The surface this nanobody covers is a patch of helices and adjoining loops, where charged side chains lie beside aromatic and aliphatic ones. It belongs to a Streptococcus protein annotated as 6-O-methylguanine DNA methyltransferase, DNA binding domain protein, and the sequence used may be just one domain.

Target: MSNLNQEIIQSVLSLVDTIPSGRVATYGQIARLIGQPKNARLVGKILSQSELYGGKHPCHRVVNAAGRLAPGWEDQRHLLWAEGVDLKANCCVDLKRYQWER

Starting nanobody: DVQLVESGGGLVQAGGSLRLSCAASGFTVGTAVMYWGRQAPGKGREWVSGIKQNGGSTAYASSVKGRFTISRDNAKNTLYLQMNNLKPEDTALYYCARLVYVSGSSNWDIYWGQGTQVTVSS

Predicted starting complex, target first:
């Protein structure tokens, strides 16, 4: 149980580390790419707790399926903006423009 | 070492104006992504306005758009926030920040100033 959970956590964090600056991925996209396509909520949980697992990961580059940023994380917007990722008027990322093509 | 020193805060009546300054040392403001943030008593930090390298694009929180203007003066190595039509809800500690991309880690470090207090009386 704990070893399986650790493998999933490391797979999520390692994949997130490869998202290029200027691009975003969705939680569902990350889940699919690690072989866990039904587990977008688990990906979100892992990323929300990423400091517990060591290292500093570019979690700001992960958004939901509508392009919405994480609630209560004010710095996410500035980090994305600094990387050239603009928000639409509804405060979501335009996934057609910025979604990581992988 | 990187240092950010904010000034220009004070007490102002609603409808009034203030200009905040952020004097930078240890880096050139024209090469950095910078922003102004604020923190009202008992609340979390709120992003106010950002400016990209070389006087490039700017962005504003919806609550200040049309009233606040971010700018920089590369000769004085200083970032500014012109605040017009101030409202009581603009009362906060205002601070500037510098974002530094750490290329080896694909992430950012954030450096903050100590802040300057703005109080808007009704």
């Amino acid at each position: 149980m704990s070893n399986l959970n650790q493998e999933i956590i490391q797979s999520v964090l390692s994949l997130v580390d490869t998202i290029p600056s200027g691009r975003v991925a969705t939680y569902g996209q990350i889940a699919r790419l690690i072989g866990q396509p039904k587990n977008a909520r688990l990906v979100g949980k892992i990323l929300s707790q990423s400091e517990l697992y060591g290292g500093k990961h570019p979690c700001h580059r992960v958004v939901n399926a509508a392009g919405r940023l994480a609630p209560g994380w004010e710095d996410q917007r500035h980090l994305l903006w600094a990387e050239g990722v603009d928000l639409k008027a509804n405060c979501c990322v335009d996934l057609k423009r910025y979604q990581w093509e992988r | 070492d990187v240092q950010l020193v904010e000034s220009g805060g004070g007490l102002v009546q609603a409808g009034g104006s203030l200009r905040l300054s952020c004097a930078a040392s240890g880096f050139t403001v024209g090469t950095a992504v910078m922003y102004w943030g604020r923190q009202a008593p008992g609340k979390g930090r709120e992003w106010v306005s950002g400016i990209k390298q070389n006087g490039g694009s700017t962005a504003y929180a919806s609550s200040v758009k049309g009233r606040f203007t971010i700018s920089r003066d590369n000769a004085k190595n200083t970032l500014y926030l012109q605040m017009n039509n101030l409202k009581p809800e603009d009362t906060a500690l205002y601070y500037c920040a510098r974002l530094v991309y750490v290329s080896g880690s694909s992430n950012w470090d954030i450096y903050w100033g100590q802040g300057t207090q703005v109080t808007v009386s009704s």

All structures and binding effects described here are computed, not measured. Residues are numbered sequentially along each chain, without an antibody numbering scheme.

At the start, the binder's V33 and Y35 (CDR1), W47 (framework), and K52 and A59 (CDR2) cover a helical stretch around the target's H78, W81 and A82. CDR3 reaches from that stretch to the target's K56, H57 and R61. Each mutant is made from the best design so far and compared with it.

Problem: What happens when the binder's CDR3 changes from N to D at position 107?

Solution: The mutant is predicted to bind about as well, so the starting design stays. N107 rests against the target's K56 and hydrogen-bonds to the backbone of H57. Aspartate trades that bond for one to H60, touches P58 and forms a salt bridge with K56. The charges are complementary, and the contacts do not explain why no gain follows.

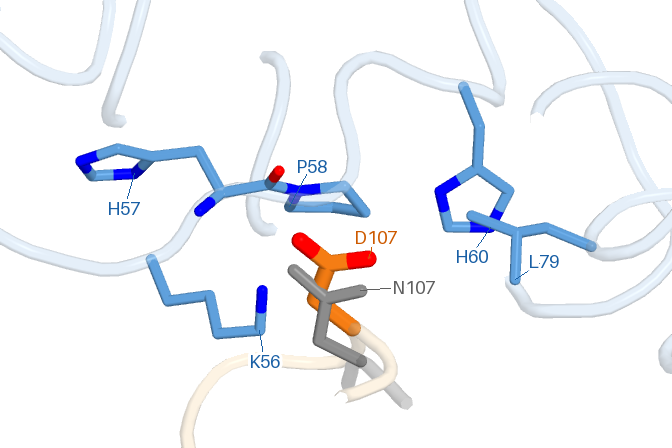
N to D at position 107, with the old side chain in gray, the new one in orange, and target residues including K56, H57, P58 and H60 in blue. Here and below, any dashes link polar atoms that lie close in one sampled model; some don't hold up in repeat predictions, and the text doesn't count them.

Problem: What does T to R at position 58, in CDR2, do?

Solution: Predicted binding is essentially unchanged, and the mutation is left behind. Threonine and arginine both only graze the target's W81. The binder's K52 gains a contact with the target's A82, but the new charge finds no partner.

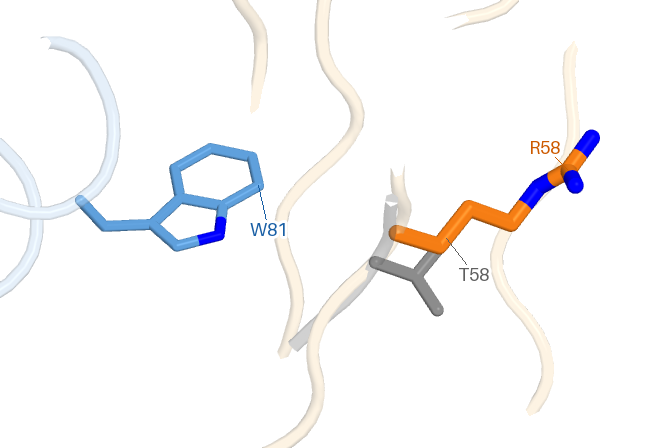
T to R at position 58, beside the target's W81.

Problem: How does an aromatic ring fare there, with T to F at position 58?

Solution: This mutant is also predicted to bind about the same and is not kept. The ring merely brushes the target's W81, while the binder's W47 loses touch with the target's R77. Position 58 seems too peripheral for its chemistry to matter much.

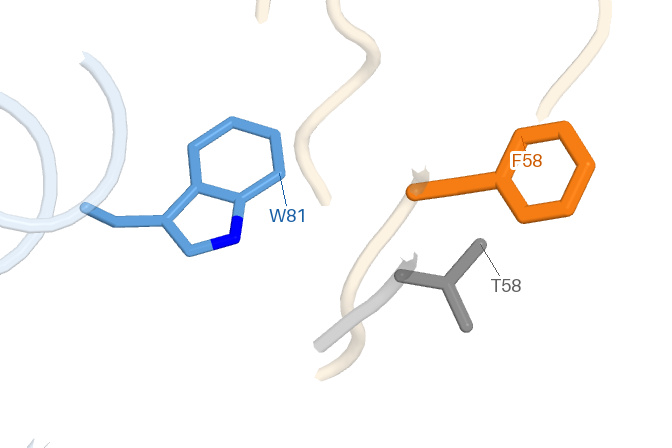
T to F at position 58, beside the target's W81.

Problem: What follows from combining K to N at position 52, in CDR2, with S to Y at position 106, in CDR3?

Solution: The pair is predicted to weaken binding and is dropped. K52 lies against the target's W81 and hydrogen-bonds to its backbone, while the backbone of S106 bonds to the target's R61. The mutant cannot be placed reliably on the target. Asparagine may be too short or tyrosine too bulky, but their effects cannot be separated.

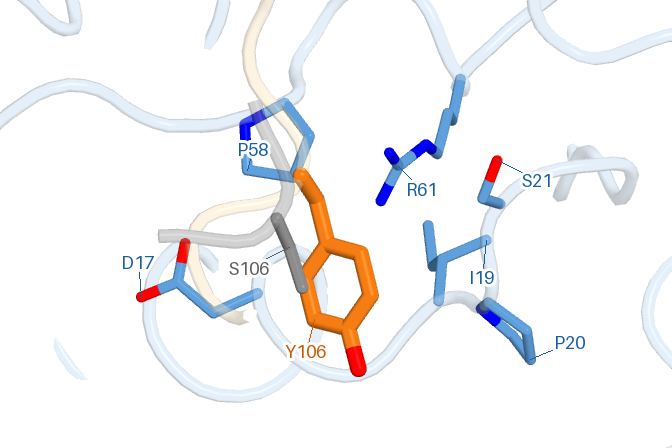
S to Y at position 106, laid onto the earlier design's pose near the target's D17, S21, P58 and R61.

Problem: Within CDR3, what comes of Y to R at position 101 together with S to N at position 105?

Solution: The mutant is predicted to bind better and becomes the best design so far. S105 has no stable partner, whereas N105 hydrogen-bonds to the target's D17 and the backbone of K56, packs against P58, and bonds to R61 through its own backbone. Y101 only skims the target, and R101 brings a positive charge near the target's R61, normally a liability. The binder's N107 also loses its packing on K56. The asparagine's network is a plausible source of the gain, though this mutant isolates neither mutation.

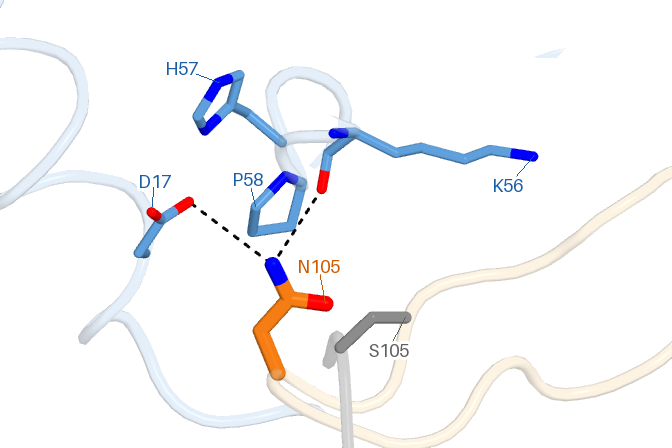
S to N at position 105, with the target's D17, K56, H57 and P58.

Problem: How does CDR3 respond to N to W at position 107 plus W to E at position 108?

Solution: Binding is predicted to weaken, so neither mutation is kept. N107 contacts the target's H57 and P58, and W108 lies across L79, A82 and E83, hydrogen-bonding to E83. No dependable model of the new complex emerges. Glutamate would replace a broad ring with a negative charge beside the acidic E83, though crowding at position 107 could also contribute.

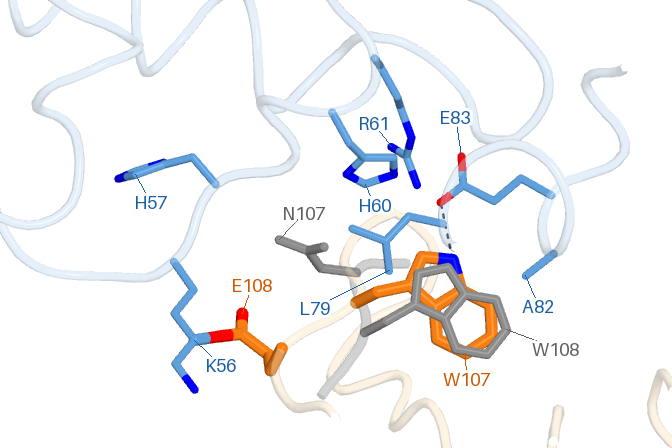
N to W at position 107 and W to E at position 108, with the target's K56, H57, L79, A82 and E83.

Problem: What is the effect of A to L at position 59, in CDR2?

Solution: Predicted binding holds level, and alanine stays. Both side chains sit against the target's W81, and leucine's extra carbons reach no new partner.

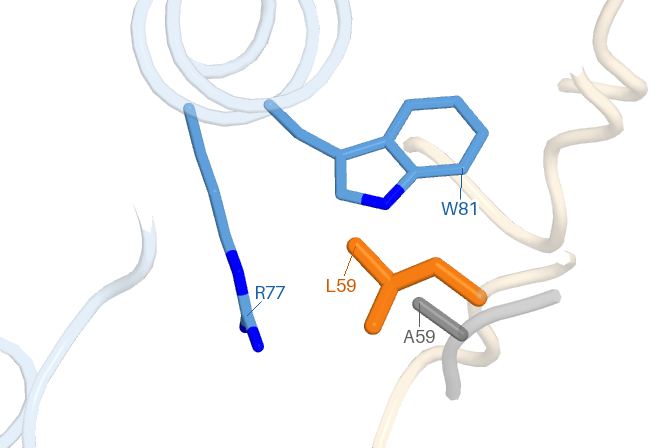
A to L at position 59, near the target's R77 and W81.

Problem: What if a CDR3 side chain is removed, with S to G at position 106?

Solution: The mutation is predicted to strengthen binding and is carried forward. The hydrogen bond to the target's R61 comes from the backbone, so glycine retains it. Nearby, the binder's R101 gains a hydrogen bond to the target's S21, and N105 now packs against the target's D17. Glycine's small size and backbone freedom may let the loop settle more closely.

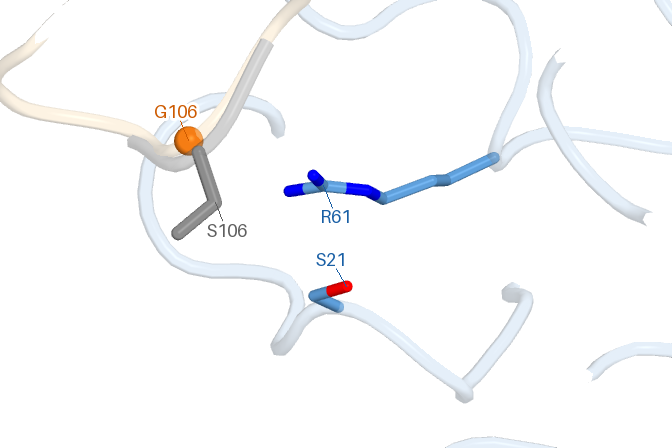
S to G at position 106, with the target's S21 and R61.

Problem: What does lengthening an amide do, with N to Q at position 105?

Solution: The mutant is predicted to bind worse, and N105 stays. Glutamine still touches the target's D17 but loses the hydrogen bonds to D17, K56 and R61 and the packing on P58. The bond from the binder's R101 to S21 goes too. The added methylene probably carries the amide past the spot where it fits.

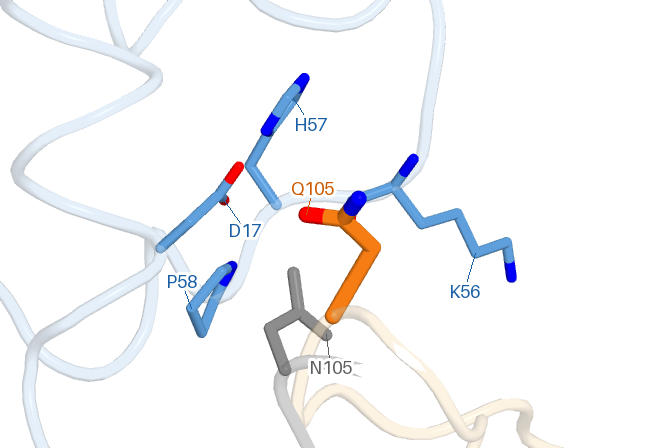
N to Q at position 105, with the target's D17, K56, H57 and P58.

Problem: How does CDR2 take K to P at position 52?

Solution: The mutant is predicted to bind far worse and is discarded. Lysine lies along the target's W81 and A82 and hydrogen-bonds to the W81 backbone, whereas the proline mutant has no trustworthy placement. Proline lacks both the reach and the hydrogen-bond donor, and its ring may also distort the loop.

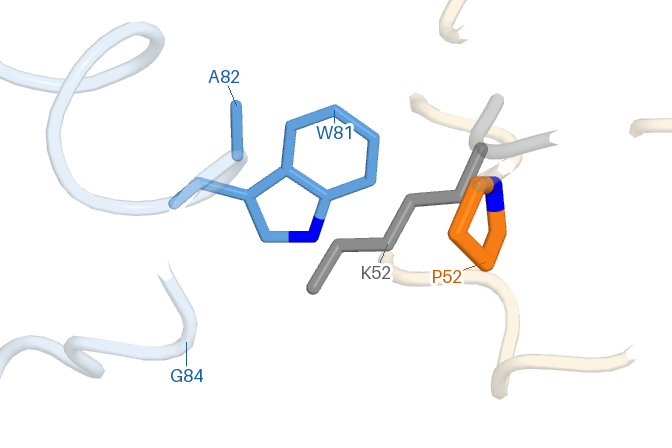
K to P at position 52, with the target's W81, A82 and G84.

Problem: What results from N to T at position 105, in CDR3?

Solution: This is predicted to weaken binding and is not adopted. Threonine gives up asparagine's hydrogen bonds and only brushes the target's P58 and R61. New packing by the binder's V33 on W81, and by N107 on K56 and H57, apparently does not compensate. Alongside serine and glutamine, this suggests that the site favors an amide at asparagine's length.

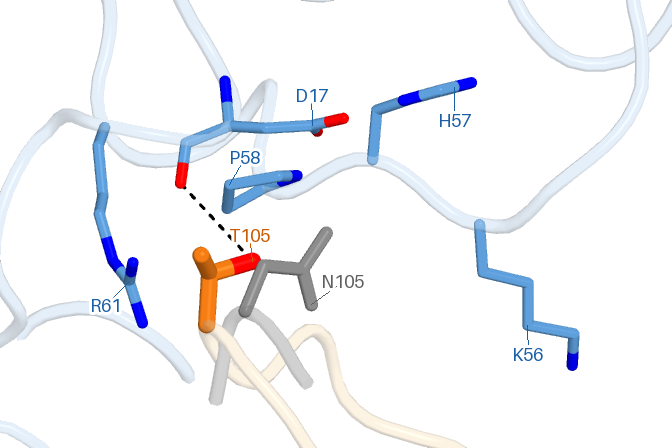
N to T at position 105, with the target's D17, K56, P58 and R61.

Problem: What happens when CDR3 takes both N to L at position 107 and D to S at position 109?

Solution: Binding is predicted to weaken greatly, and both mutations are dropped. N107 hydrogen-bonds to the target's H60 and the backbone of H57, while D109 forms a salt bridge with K56. The mutant's position on the target is uncertain. Leucine's side chain cannot hydrogen-bond and serine has no charge, so either loss, or both, could matter on this polar patch.

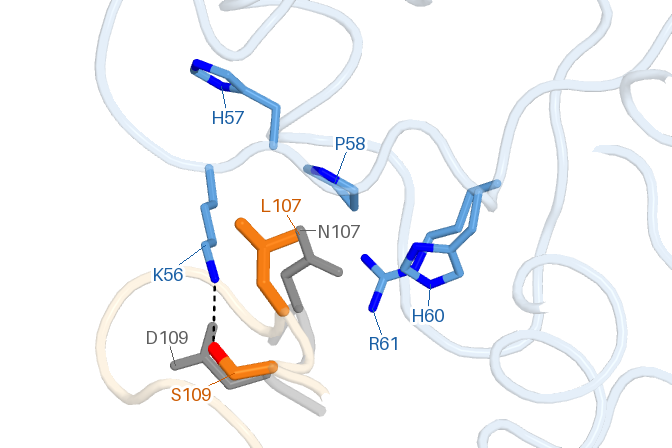
N to L at position 107 and D to S at position 109, with the target's K56, H57, P58 and H60.

Problem: What is the effect of R to N at position 101, in CDR3?

Solution: The mutant is predicted to bind much worse, so R101 stays. Asparagine removes the like charge beside the target's R61, but it loses the hydrogen bond to S21 and makes no lasting contact. The binder's N105 also lets go of the target's D17 and the K56 backbone. Arginine's reach appears to support the surrounding loop enough to outweigh any repulsion.

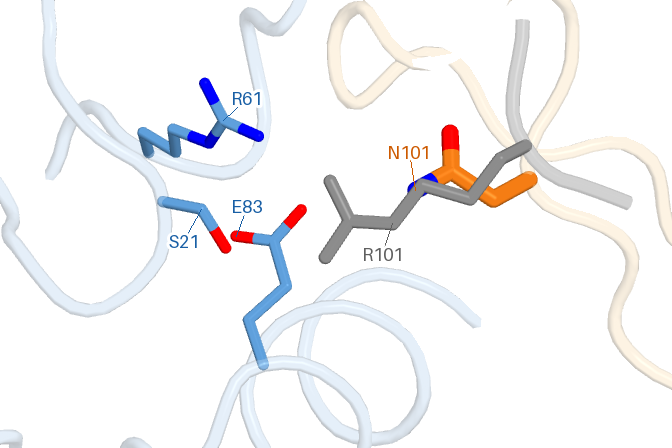
R to N at position 101, with the target's S21, R61 and E83.

Problem: How does N to H at position 107, in the same loop, fare?

Solution: It is predicted to weaken binding and is set aside. Histidine leans on the target's K56 and H57 but lacks asparagine's hydrogen bonds to H57 and H60 and its contact with P58. The binder's N105 also stops packing on the target's D17. A ring seems a poor substitute for a compact hydrogen-bonding group here.

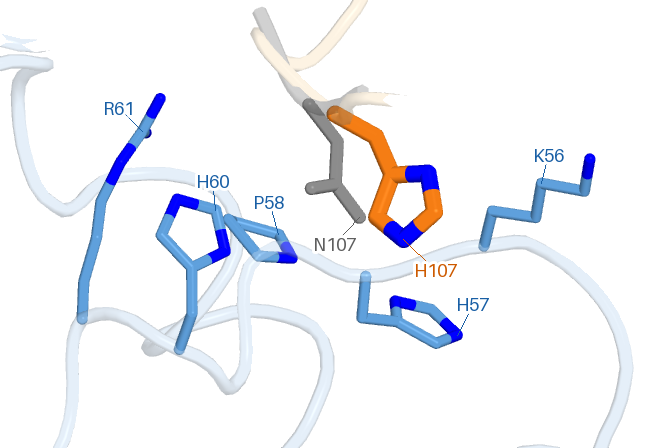
N to H at position 107, with the target's K56, H57, P58 and H60.

Problem: What does L to R at position 99, near the start of CDR3, do?

Solution: The mutant is predicted to bind far worse, and leucine is retained. L99 nestles against the target's H78 and L79. With arginine there is no reliable bound arrangement to inspect, but a long, charged side chain is probably costly to bury in this largely nonpolar contact.

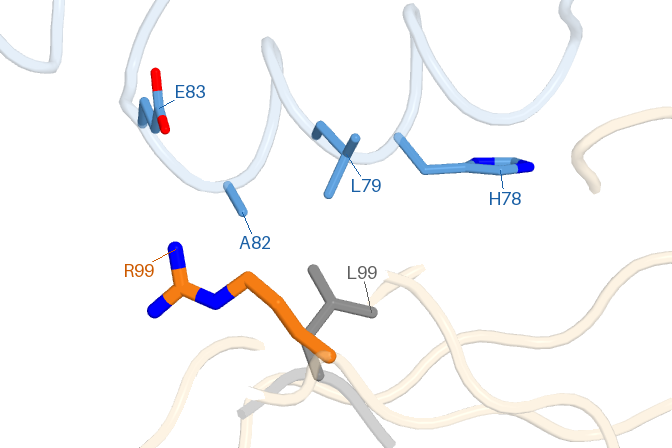
L to R at position 99, with the target's H78, L79, A82 and E83.

Problem: What comes of exchanging aromatics in CDR1, with Y to W at position 35?

Solution: The mutation is predicted to strengthen binding and joins the best design so far. Tyrosine hydrogen-bonds to the target's D75 and touches H78. Tryptophan gives up that bond but spreads over D75, H78 and L79. The wider ring seems to cover the helix well enough to offset other losses, as the binder's L99 leaves the target's L79 and N105 leaves D17.

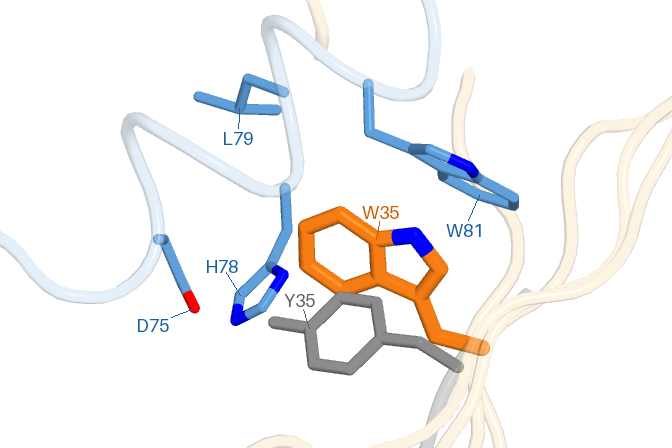
Y to W at position 35, with the target's D75, H78, L79 and W81.

Problem: In CDR3, what follows from R to N at position 101 combined with N to T at position 107?

Solution: The mutant is predicted to bind worse and is not kept. N101 again loses the bond to the target's S21. T107 touches the target's K56, H57 and P58 without asparagine's hydrogen bonds, and the binder's W108 loses contact with A82. Since N101 alone is unfavorable in an earlier design, threonine's share is unclear.

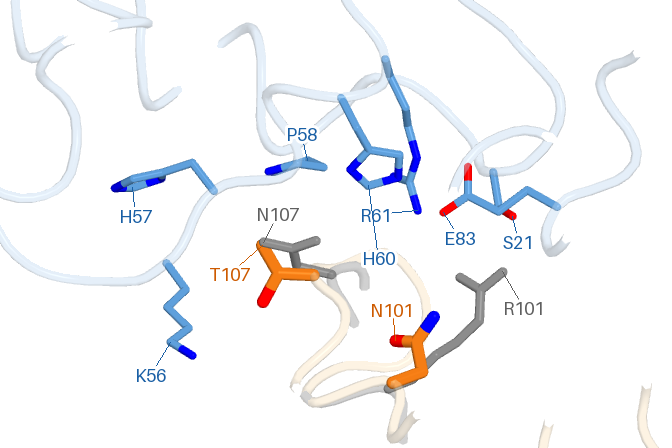
R to N at position 101 and N to T at position 107, with the target's S21, K56, H57, H60 and R61.

Problem: What does a small hydroxyl side chain do, with R to S at position 101?

Solution: It is predicted to weaken binding, and arginine remains. Serine makes no steady contact, so the bond to the target's S21 disappears, as does the bond from the binder's N107 to H60. Like asparagine, serine can hydrogen-bond but is probably too short to do so from here.

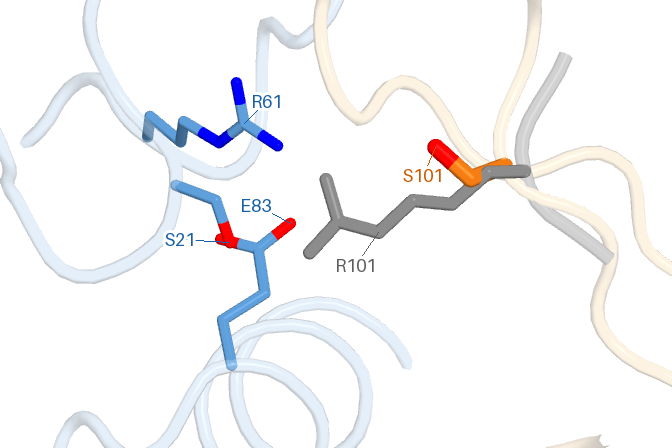
R to S at position 101, with the target's S21, R61 and E83.

Problem: How does N to D at position 107 fare in the present CDR3?

Solution: The mutant is predicted to bind better, and the mutation is kept. Aspartate gives up the bond to the target's H57 backbone, retains the H60 bond and the packing on H57 and P58, and adds packing and a salt bridge with K56. The binder's N105 now bonds to the backbone of the target's I19 and touches P20. The same mutation is neutral in the starting design, so the intervening changes may let the loop profit from it.

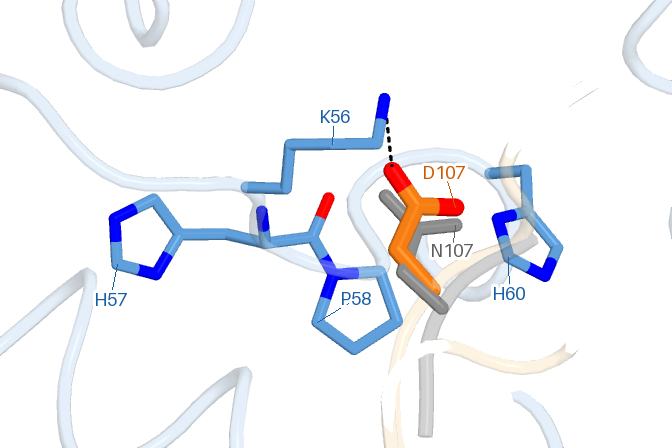
N to D at position 107, with the target's K56, H57, P58 and H60.

This mutant is the best design overall and is predicted to bind far better than the start, with a confidently modelled interface. It carries Y to W at position 35, Y to R at position 101, S to N at position 105, S to G at position 106 and N to D at position 107.

Final nanobody: DVQLVESGGGLVQAGGSLRLSCAASGFTVGTAVMWWGRQAPGKGREWVSGIKQNGGSTAYASSVKGRFTISRDNAKNTLYLQMNNLKPEDTALYYCARLVRVSGNGDWDIYWGQGTQVTVSS

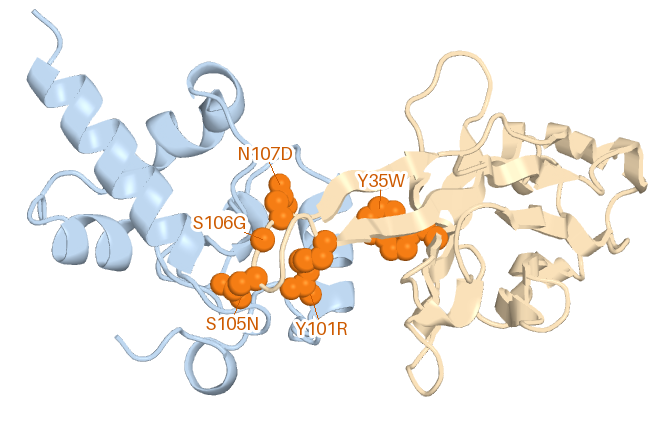
The whole final complex, with the target in pale blue, the binder in pale orange and the side chains that differ from the start as orange spheres.

Along the target's helical stretch from D75 to E83, the predictions favor broad, mostly nonpolar cover. The binder supplies it with tryptophan at position 35 over D75, H78 and L79, and tryptophan at 108 over L79, A82 and E83. Lysine at 52 has the length to lie on the target's W81 and bond to its backbone, and leucine is preferred to arginine at 99.

Around the target's I19 to S21 and K56 to R61, the predictions favor closely fitted polar groups from CDR3. These are a long arginine at 101, asparagine at 105, glycine at 106, and aspartates at 107 and 109 facing the target's K56. The advantage of aspartate at 107 depends on the rest of the design.

The predictions argue against proline at binder position 52, arginine at 99, short polar residues at 101, glutamine or threonine at 105, and histidine at 107. Replacing W108 or D109, or putting tyrosine at 106, also looks unfavorable, though that evidence comes only from paired mutations. The larger side chains tried at 58 and 59 bring no predicted gain.